Side-chain replacements in a minibinder against the Rorf95 protein

The starting design is a helical minibinder of 88 residues, and it finds no well-defined position on its target, the Rorf95 protein. All structures and changes in binding described here are computed by a model that evaluates predicted interfaces, and none is measured.

The target sequence, which may be one domain of the protein: MKMTTKIKQRYFEFGPRTGADYYALIGAKDKQEAIDTYYRDVSEEPDIDCKELSSVTAWGKCQNSDDVEGDLDIEERLAVFEDSGVILWPMELIQ

The starting binder: SEEEREFREFKRFVEEVIAQLPPEVQAGAREAIEVVVREAREFMRGLPAEERREVLEDARGLVLFLAYKSLRELAEYIARGGDPAALQ

Co-folded model of the target and the binder:
């Protein structure tokens, strides 16, 4: 049986510098899925783009954010970071 | 260079972490951790010292996270009746 120890997705940052009205960090398999996720879950904005981040940079942003949920333990942070979807929401840009 | 020394110290840390893992998971953990090592080297290149420090601190955290994940996966495998020897 093969162990599954690896990071299974890519990370995409949205914000004014990429033409998005709101900040978001999104985990997805590719750029198009990240854009679809932003449209669906953050804001229905046309013609937005994003910047792909390395896993190291994405992890650093997650650990350095002012987490409004505040009480996530290590297991919960693991689940959030590895699951597809919005990882950091607009209000978490305020540091 | 200072940047090269900083990266060598980081790589030494990585090898120490991997060496402390059970042999059954070292190869799989190394595969995952080597991605982090390559990303860290590329991201720190040419940055000012403080920014290099931040990249390497984040990279160390992610290395420890992957090592922890490897141990959790092994523990779950054994808990479900798996044979560690079969993992080689």
């Amino acid at each position: 049986m093969k162990m599954t120890t690896k990071i299974k997705q890519r990370y995409f940052e949205f914000g004014p510098r990429t033409g998005a009205d709101y900040y978001a960090l999104i985990g997805a398999k590719d750029k198009q899925e990240a854009i679809d996720t932003y449209y669906r879950d953050v804001s229905e904005e046309p013609d937005i783009d994003c910047k792909e981040l390395s896993s190291v940079t994405a992890w650093g942003k997650c650990q350095n954010s002012d987490d409004v949920e505040g009480d996530l333990d290590i297991e919960e942070r693991l689940a959030v970071f590895e699951d597809s979807g919005v990882i950091l929401w607009p209000m978490e840009l305020i540091q | 260079s200072e940047e090269e020394r900083e990266f060598r110290e980081f790589k030494r840390f990585v090898e120490e972490v991997i060496a402390q893992l059970p042999p059954e998971v070292q190869a799989g953990a190394r595969e995952a951790i080597e991605v982090v090592v390559r990303e860290a080297r590329e991201f720190m290149r040419g940055l000012p010292a403080e920014e290099r420090r931040e990249v390497l601190e984040d990279a160390r955290g992610l290395v420890l996270f992957l090592a922890y994940k490897s141990l959790r996966e092994l523990a779950e495998y054994i808990a479900r009746g798996g044979d560690p020897a079969a993992l080689q």

Each trial makes replacements in the incumbent, the best binder so far, and is compared with it.

Trial 1 makes E39->L and A40->G in the binder's second helix, with D58->N and A59->L in its third. The variant ranks worse. Two negative charges go and a flexible glycine enters a helix, but neither design docks reliably, so contacts cannot explain the result.

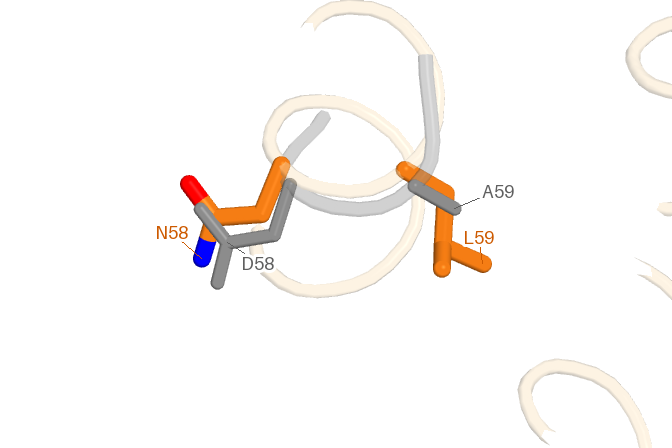
Binder replacements D58->N and A59->L, with the old binder laid onto the new pose and no target residue near enough to draw; close-ups show old side chains in gray, new ones in orange and target residues in blue. In every panel, a dashed line is a polar contact in that particular model; the text goes by what most predictions agree on, which may be fewer bonds.

Trial 2 combines E39->Y, F43->H, D58->E and F65->V, and the calculation disfavors it. Binder position 58 keeps its charge on a longer side chain, while 65 trades a ring for a small branched group. The binder's placement remains uncertain.

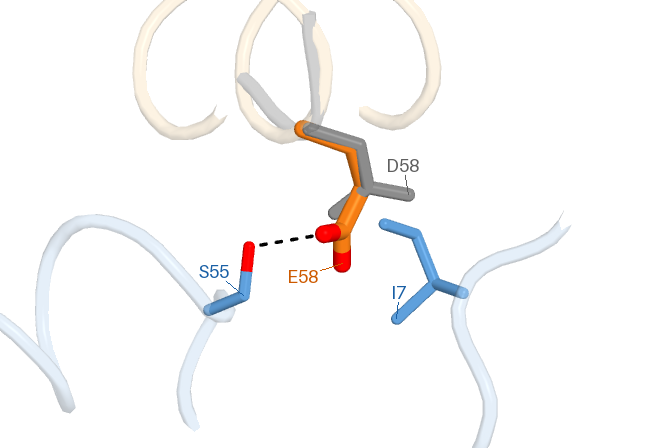
D58->E near target I7 and S55, with the old binder laid onto the new pose.

In trial 3, the third helix takes D58->R, A59->T, L62->Y and E73->I. The modelled interaction gets weaker. The helix becomes more positive and gains an aromatic ring, yet no dependable interface emerges to interpret.

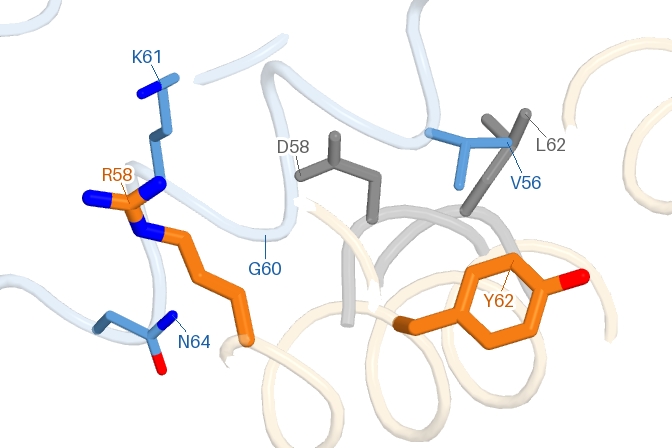
L62->Y and D58->R near target V56, G60, K61 and N64, with the old binder laid onto the new pose.

Trial 4 pairs I18->M in the first helix with E73->A in the third, and is predicted to diminish binding. One replacement reshapes a hydrophobic side chain and the other removes an acid. Without a settled complex, the cause stays open.

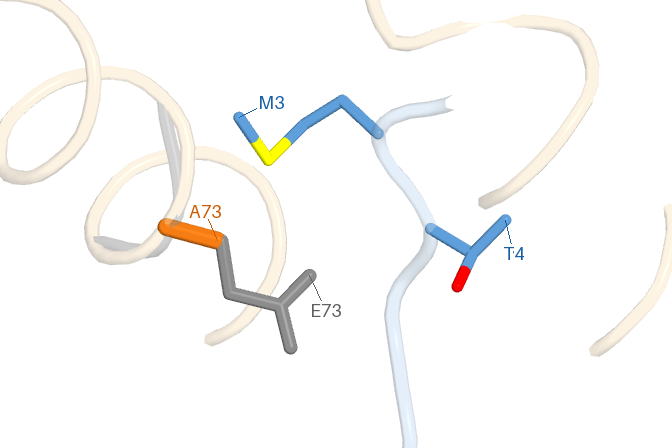
E73->A near target M3 and T4, with the old binder laid onto the new pose.

Trial 5, D58->A with E73->A, ranks worse. Alanine generally suits a helix, but trimming these two acids to methyl groups does not give the binder a definite site.

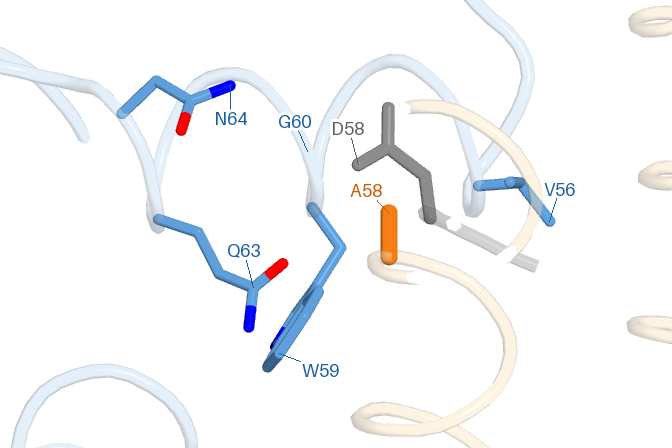
D58->A with target V56, W59, G60, Q63 and N64.

Trial 6 introduces D58->F and A59->G, which are predicted to destabilize the complex. A large ring now neighbors a glycine that could loosen the third helix, though there are no trustworthy contacts to examine. The starting design remains the incumbent.

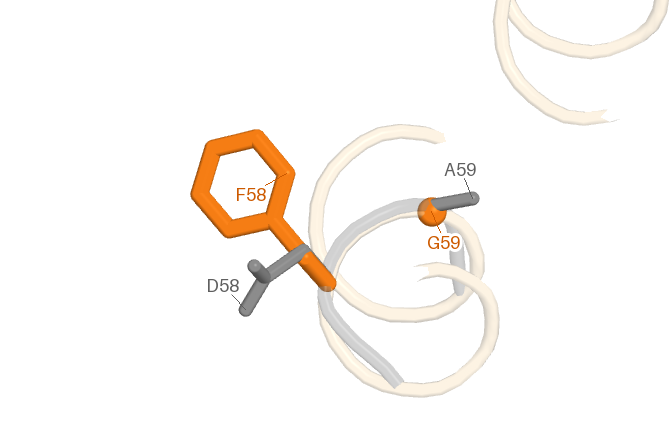
D58->F and A59->G, with the old binder laid onto the new pose and no target residue within drawing range.

Trial 7 makes E24->A, F43->D, D58->N and S70->A. It ranks far better, and the binder now takes a defined position. On its second helix, D43 hydrogen-bonds to target S54 and T57, whose hydroxyl groups suit a carboxylate and could form no such bonds with phenylalanine. On its third helix, N58 rests against target G60, where the lack of a side chain allows a close approach, and A70 just grazes target T5. Binder A24, in a loop, makes no lasting contact.

No single replacement can take the credit. N58 was also present in trial 1, so it does not guarantee docking. All four are carried forward in the new incumbent.

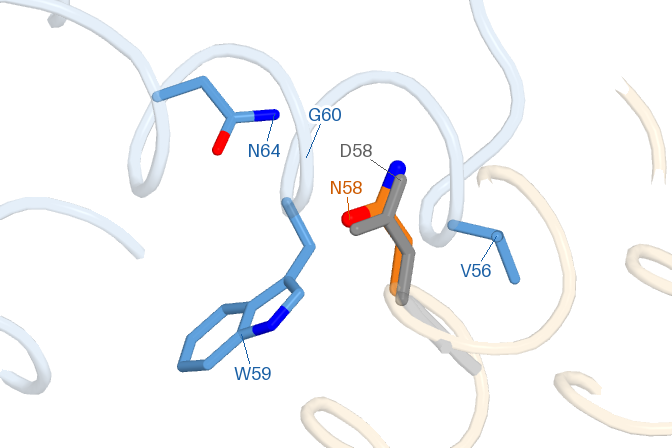
D58->N with target V56, W59, G60 and N64.

Trial 8 shrinks two hydrophobic side chains through V36->A and F65->L. The modelled interaction gets stronger. Binder F65 lay against target W59, L78, F81 and E82, whereas L65 keeps W59 and L78 and reaches I74. Binder V36 brushed target I7 and V56, and A36 brushes only V56.

Elsewhere, binder E31 gains a salt bridge to target K6, which binder A32 also meets, and binder K69 no longer sits near the like charge of target K8. Some packing is given up, between binder L62 and target F81 and between binder K69 and target E82. The smaller side chains may let the helices settle into a better fit, although their separate effects are unknown. Both replacements join the incumbent.

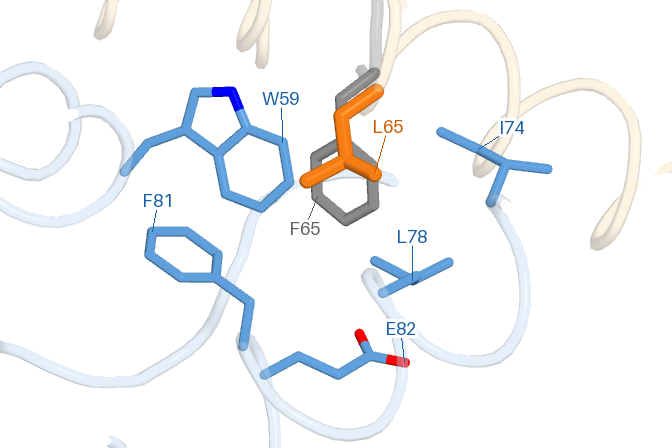
F65->L with target W59, I74, L78, F81 and E82.

Trial 9 puts G28->N and D43->M into the second helix, leaving predicted binding essentially unchanged. Binder G28 only skimmed target T5, while N28 lies against target M3 and hydrogen-bonds to its backbone. Binder M43 exchanges the hydrogen bonds to target S54 and T57 for nonpolar contact with V56. The backbone of binder G61 gains a hydrogen bond to target W59, and the salt bridge from binder E31 to target K6 disappears. Gains and losses may cancel, and neither D43 nor that salt bridge appears indispensable in this setting. The incumbent stays.

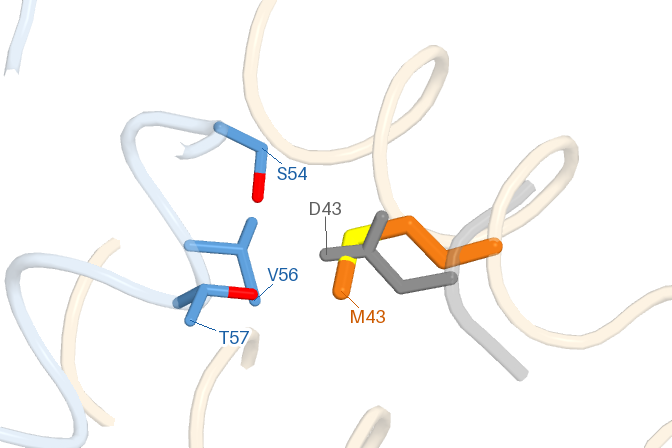
D43->M with target S54, V56 and T57.

Trial 10, A59->F with K69->S, is predicted to destabilize the complex severely. The binder loses its defined placement. In the incumbent, A59 sits against target V56, and K69 runs along target T5 and L78 while forming a salt bridge with E82. A phenyl ring may not fit where a methyl group did, and serine has neither the reach nor the charge of lysine. Either could be responsible.

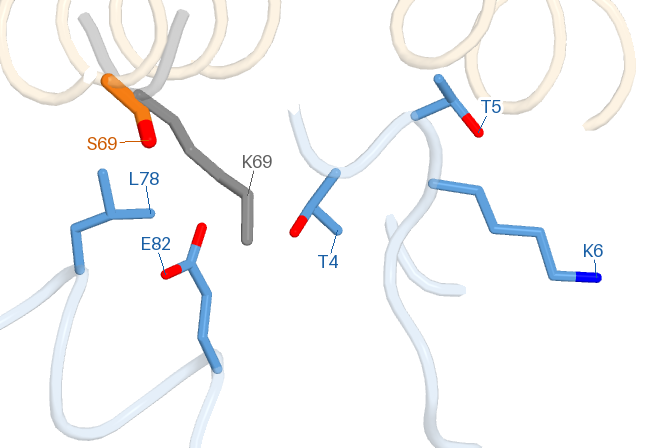
K69->S with target T4, T5, K6, L78 and E82.

Trial 11 brings N58->K and L65->F. The calculation strongly disfavors the pair. Binder K58 stays against target G60 and adds a hydrogen bond to N64, so its own contacts show no obvious fault. Binder F65 again meets target F81 in place of I74. Binder K69 returns to the neighborhood of target K8, and salt bridges are lost between binder E31 and target K6 and between binder R72 and target E82. This partial reversal of trial 8 suggests that the ring shifts the binder and spoils charge pairing, though K58 may contribute.

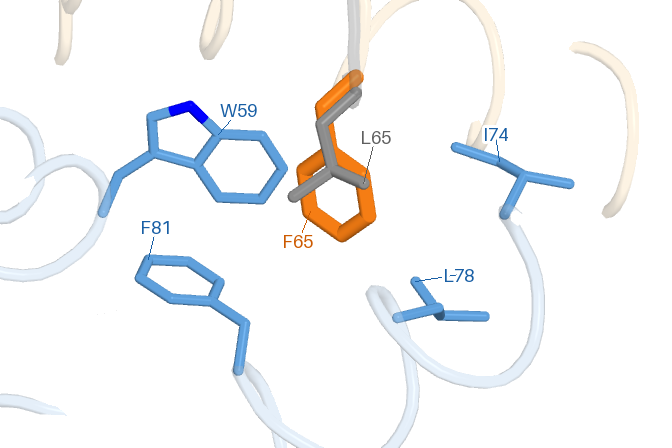
L65->F with target W59, I74, L78 and F81.

With E39->M and D43->N, trial 12 ranks far worse, and the docking becomes uncertain. The incumbent's E39 nestles against target S54, S55 and V56, hydrogen-bonding to S55 and to the backbone of S55 and V56. These residues lie at the start of a target helix, where exposed backbone NH groups generally welcome a negative charge. Methionine cannot stand in for that carboxylate, and N43 removes the neighboring charge too. Since trial 9 tolerated the loss of D43, the loss of E39 is the likelier cause.

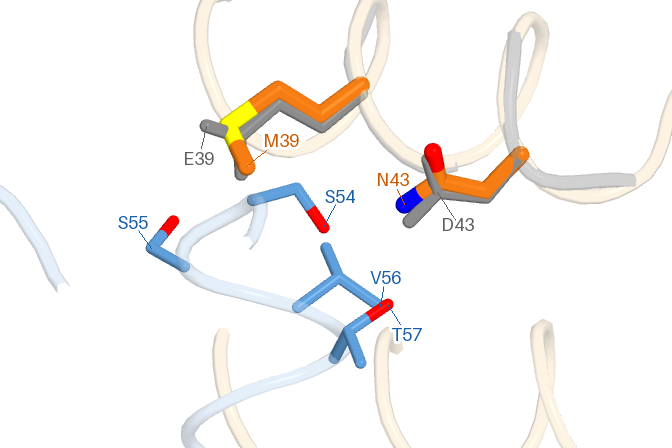
E39->M and D43->N near target S54, S55, V56 and T57, with the variant laid onto the earlier design's pose.

Trial 13 makes E39->Y, L62->Y, Y68->K and R72->H. Predicted binding diminishes sharply, and no clear arrangement survives. Besides binder E39, this alters L62, which fitted against target S55, V56 and W59, and Y68, which covered target I74, E75 and L78 and hydrogen-bonded to E75. Binder R72 had formed salt bridges with target E75 and E82, which a shorter, mostly neutral histidine is unlikely to keep. With so much changed together, the damage cannot be assigned to one position.

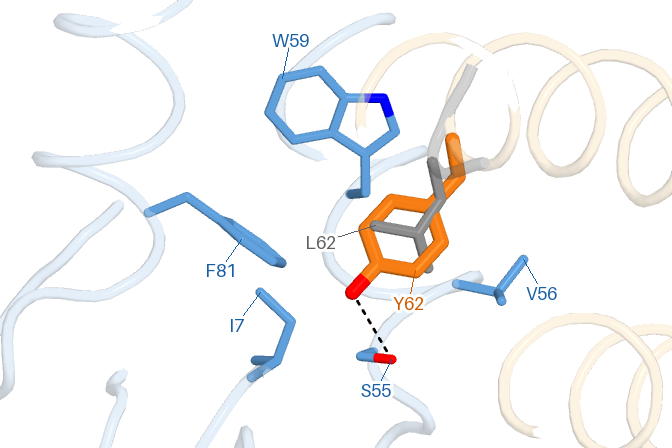
L62->Y with target I7, S55, V56, W59 and F81.

Trial 14 consists of A24->E, A36->V, E57->K and L65->F, and it ranks worse. Binder positions 24 and 57 have no persistent target contact before or after. The other two replacements undo trial 8, and the contacts follow: binder F65 leaves target I74 for F81 and E82, binder E31 and A32 lose target K6, and binder K69 approaches target K8. The recurring pattern supports a preference for leucine over phenylalanine at 65, although that replacement has not been made alone.

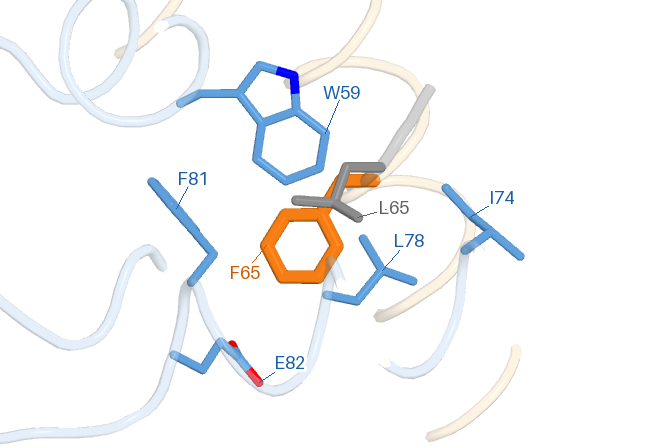
L65->F with target W59, I74, L78, F81 and E82.

In trial 15, the replacements are G28->L, A36->F, A59->I and K69->N. The modelled interaction gets much weaker, and the binder can no longer be placed reliably. Three small binder residues grow, one beside target T5 and two facing target V56, so crowding is plausible. Asparagine at 69 also cannot form a salt bridge with target E82. As in trial 10, added bulk and lost charge cannot be separated.

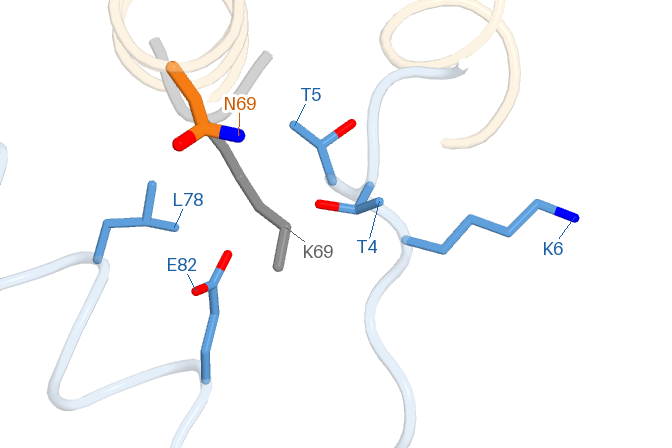
K69->N with target T4, T5, K6, L78 and E82.

Trial 16 joins K69->L to R80->V and is heavily disfavored by the calculation. The binder stays docked, with L69 touching target T5 and E82, but this position loses its salt bridge and its contact with target L78. Binder E31 also parts from target K6 and binder Y68 from target I74, while binder Y77 picks up target M1. Binder position 80 has no regular contact in either form, so the likelier cause is a nonpolar leucine taking the place of lysine beside a target acid.

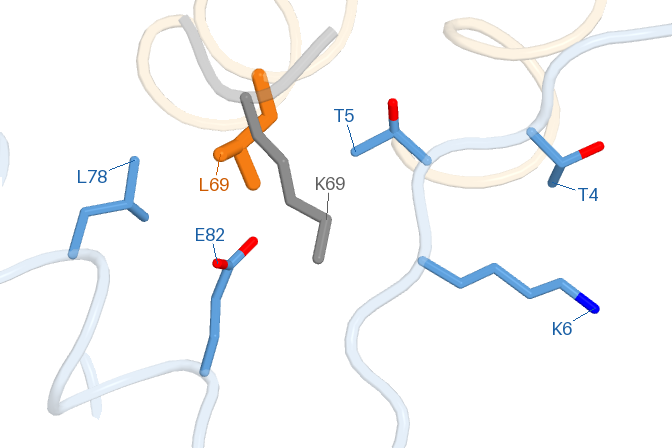
K69->L with target T4, T5, K6, L78 and E82.

Trial 17 reverses two charges on the second helix with E31->K and E39->K. It is predicted to destabilize the complex greatly. Binder K31 no longer engages target K6, as expected for like charges. Binder K39 still touches target S54 but loses the hydrogen bonds to S55 and V56, and binder A59 comes away from target V56. Lysine cannot accept hydrogen bonds from backbone NH groups. Because trial 9 lost the E31 salt bridge at no net cost, position 39 probably matters more.

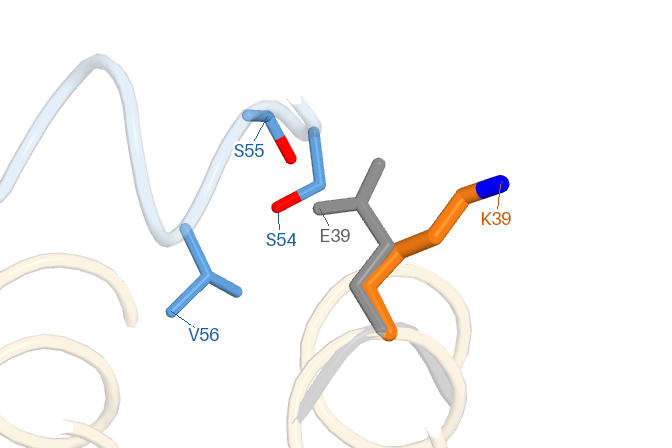
E39->K with target S54, S55 and V56.

The best design overall is the incumbent from trial 8, which carries E24->A, V36->A, F43->D, D58->N, F65->L and S70->A. It ranks far better than the start, and its interface is predicted with confidence.

Its sequence: SEEEREFREFKRFVEEVIAQLPPAVQAGAREAIEVAVREAREDMRGLPAEERREVLENARGLVLLLAYKALRELAEYIARGGDPAALQ

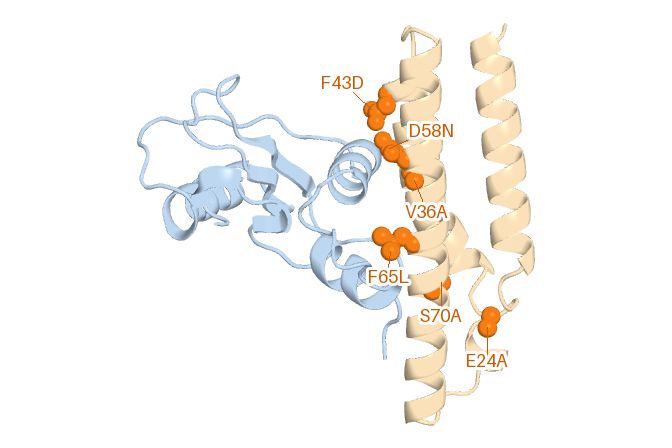
The whole final complex, with the target in pale blue, the binder in pale orange and the side chains that differ from the start as orange spheres.

Against this target, the predictions favor a binder whose second and third helices present a nonpolar center edged by matching polar groups. Because replacements always came in groups, each position's role is an inference. On the second helix, they favor glutamate at 39 to accept hydrogen bonds at target S55 and V56. Binder D43, beside target S54 and T57, and binder E31, beside target K6, are suitable but seem more negotiable. Small residues at binder 36 and 59 leave room for target V56.

On the third helix, the favored design sets N58 against target G60, leucines at 62 and 65 against target W59, and Y68 over target I74, E75 and L78. Long positive side chains at binder 69 and 72 pair with target E82, and R72 also with E75. Binder L66, E73, Y77 and L87 complete the interface along target M3, T5 and I7. The predictions disfavor combinations that remove the acid at binder 39, strip the positive charge from 69 or 72, add bulk at 36 or 59, or return phenylalanine to 65.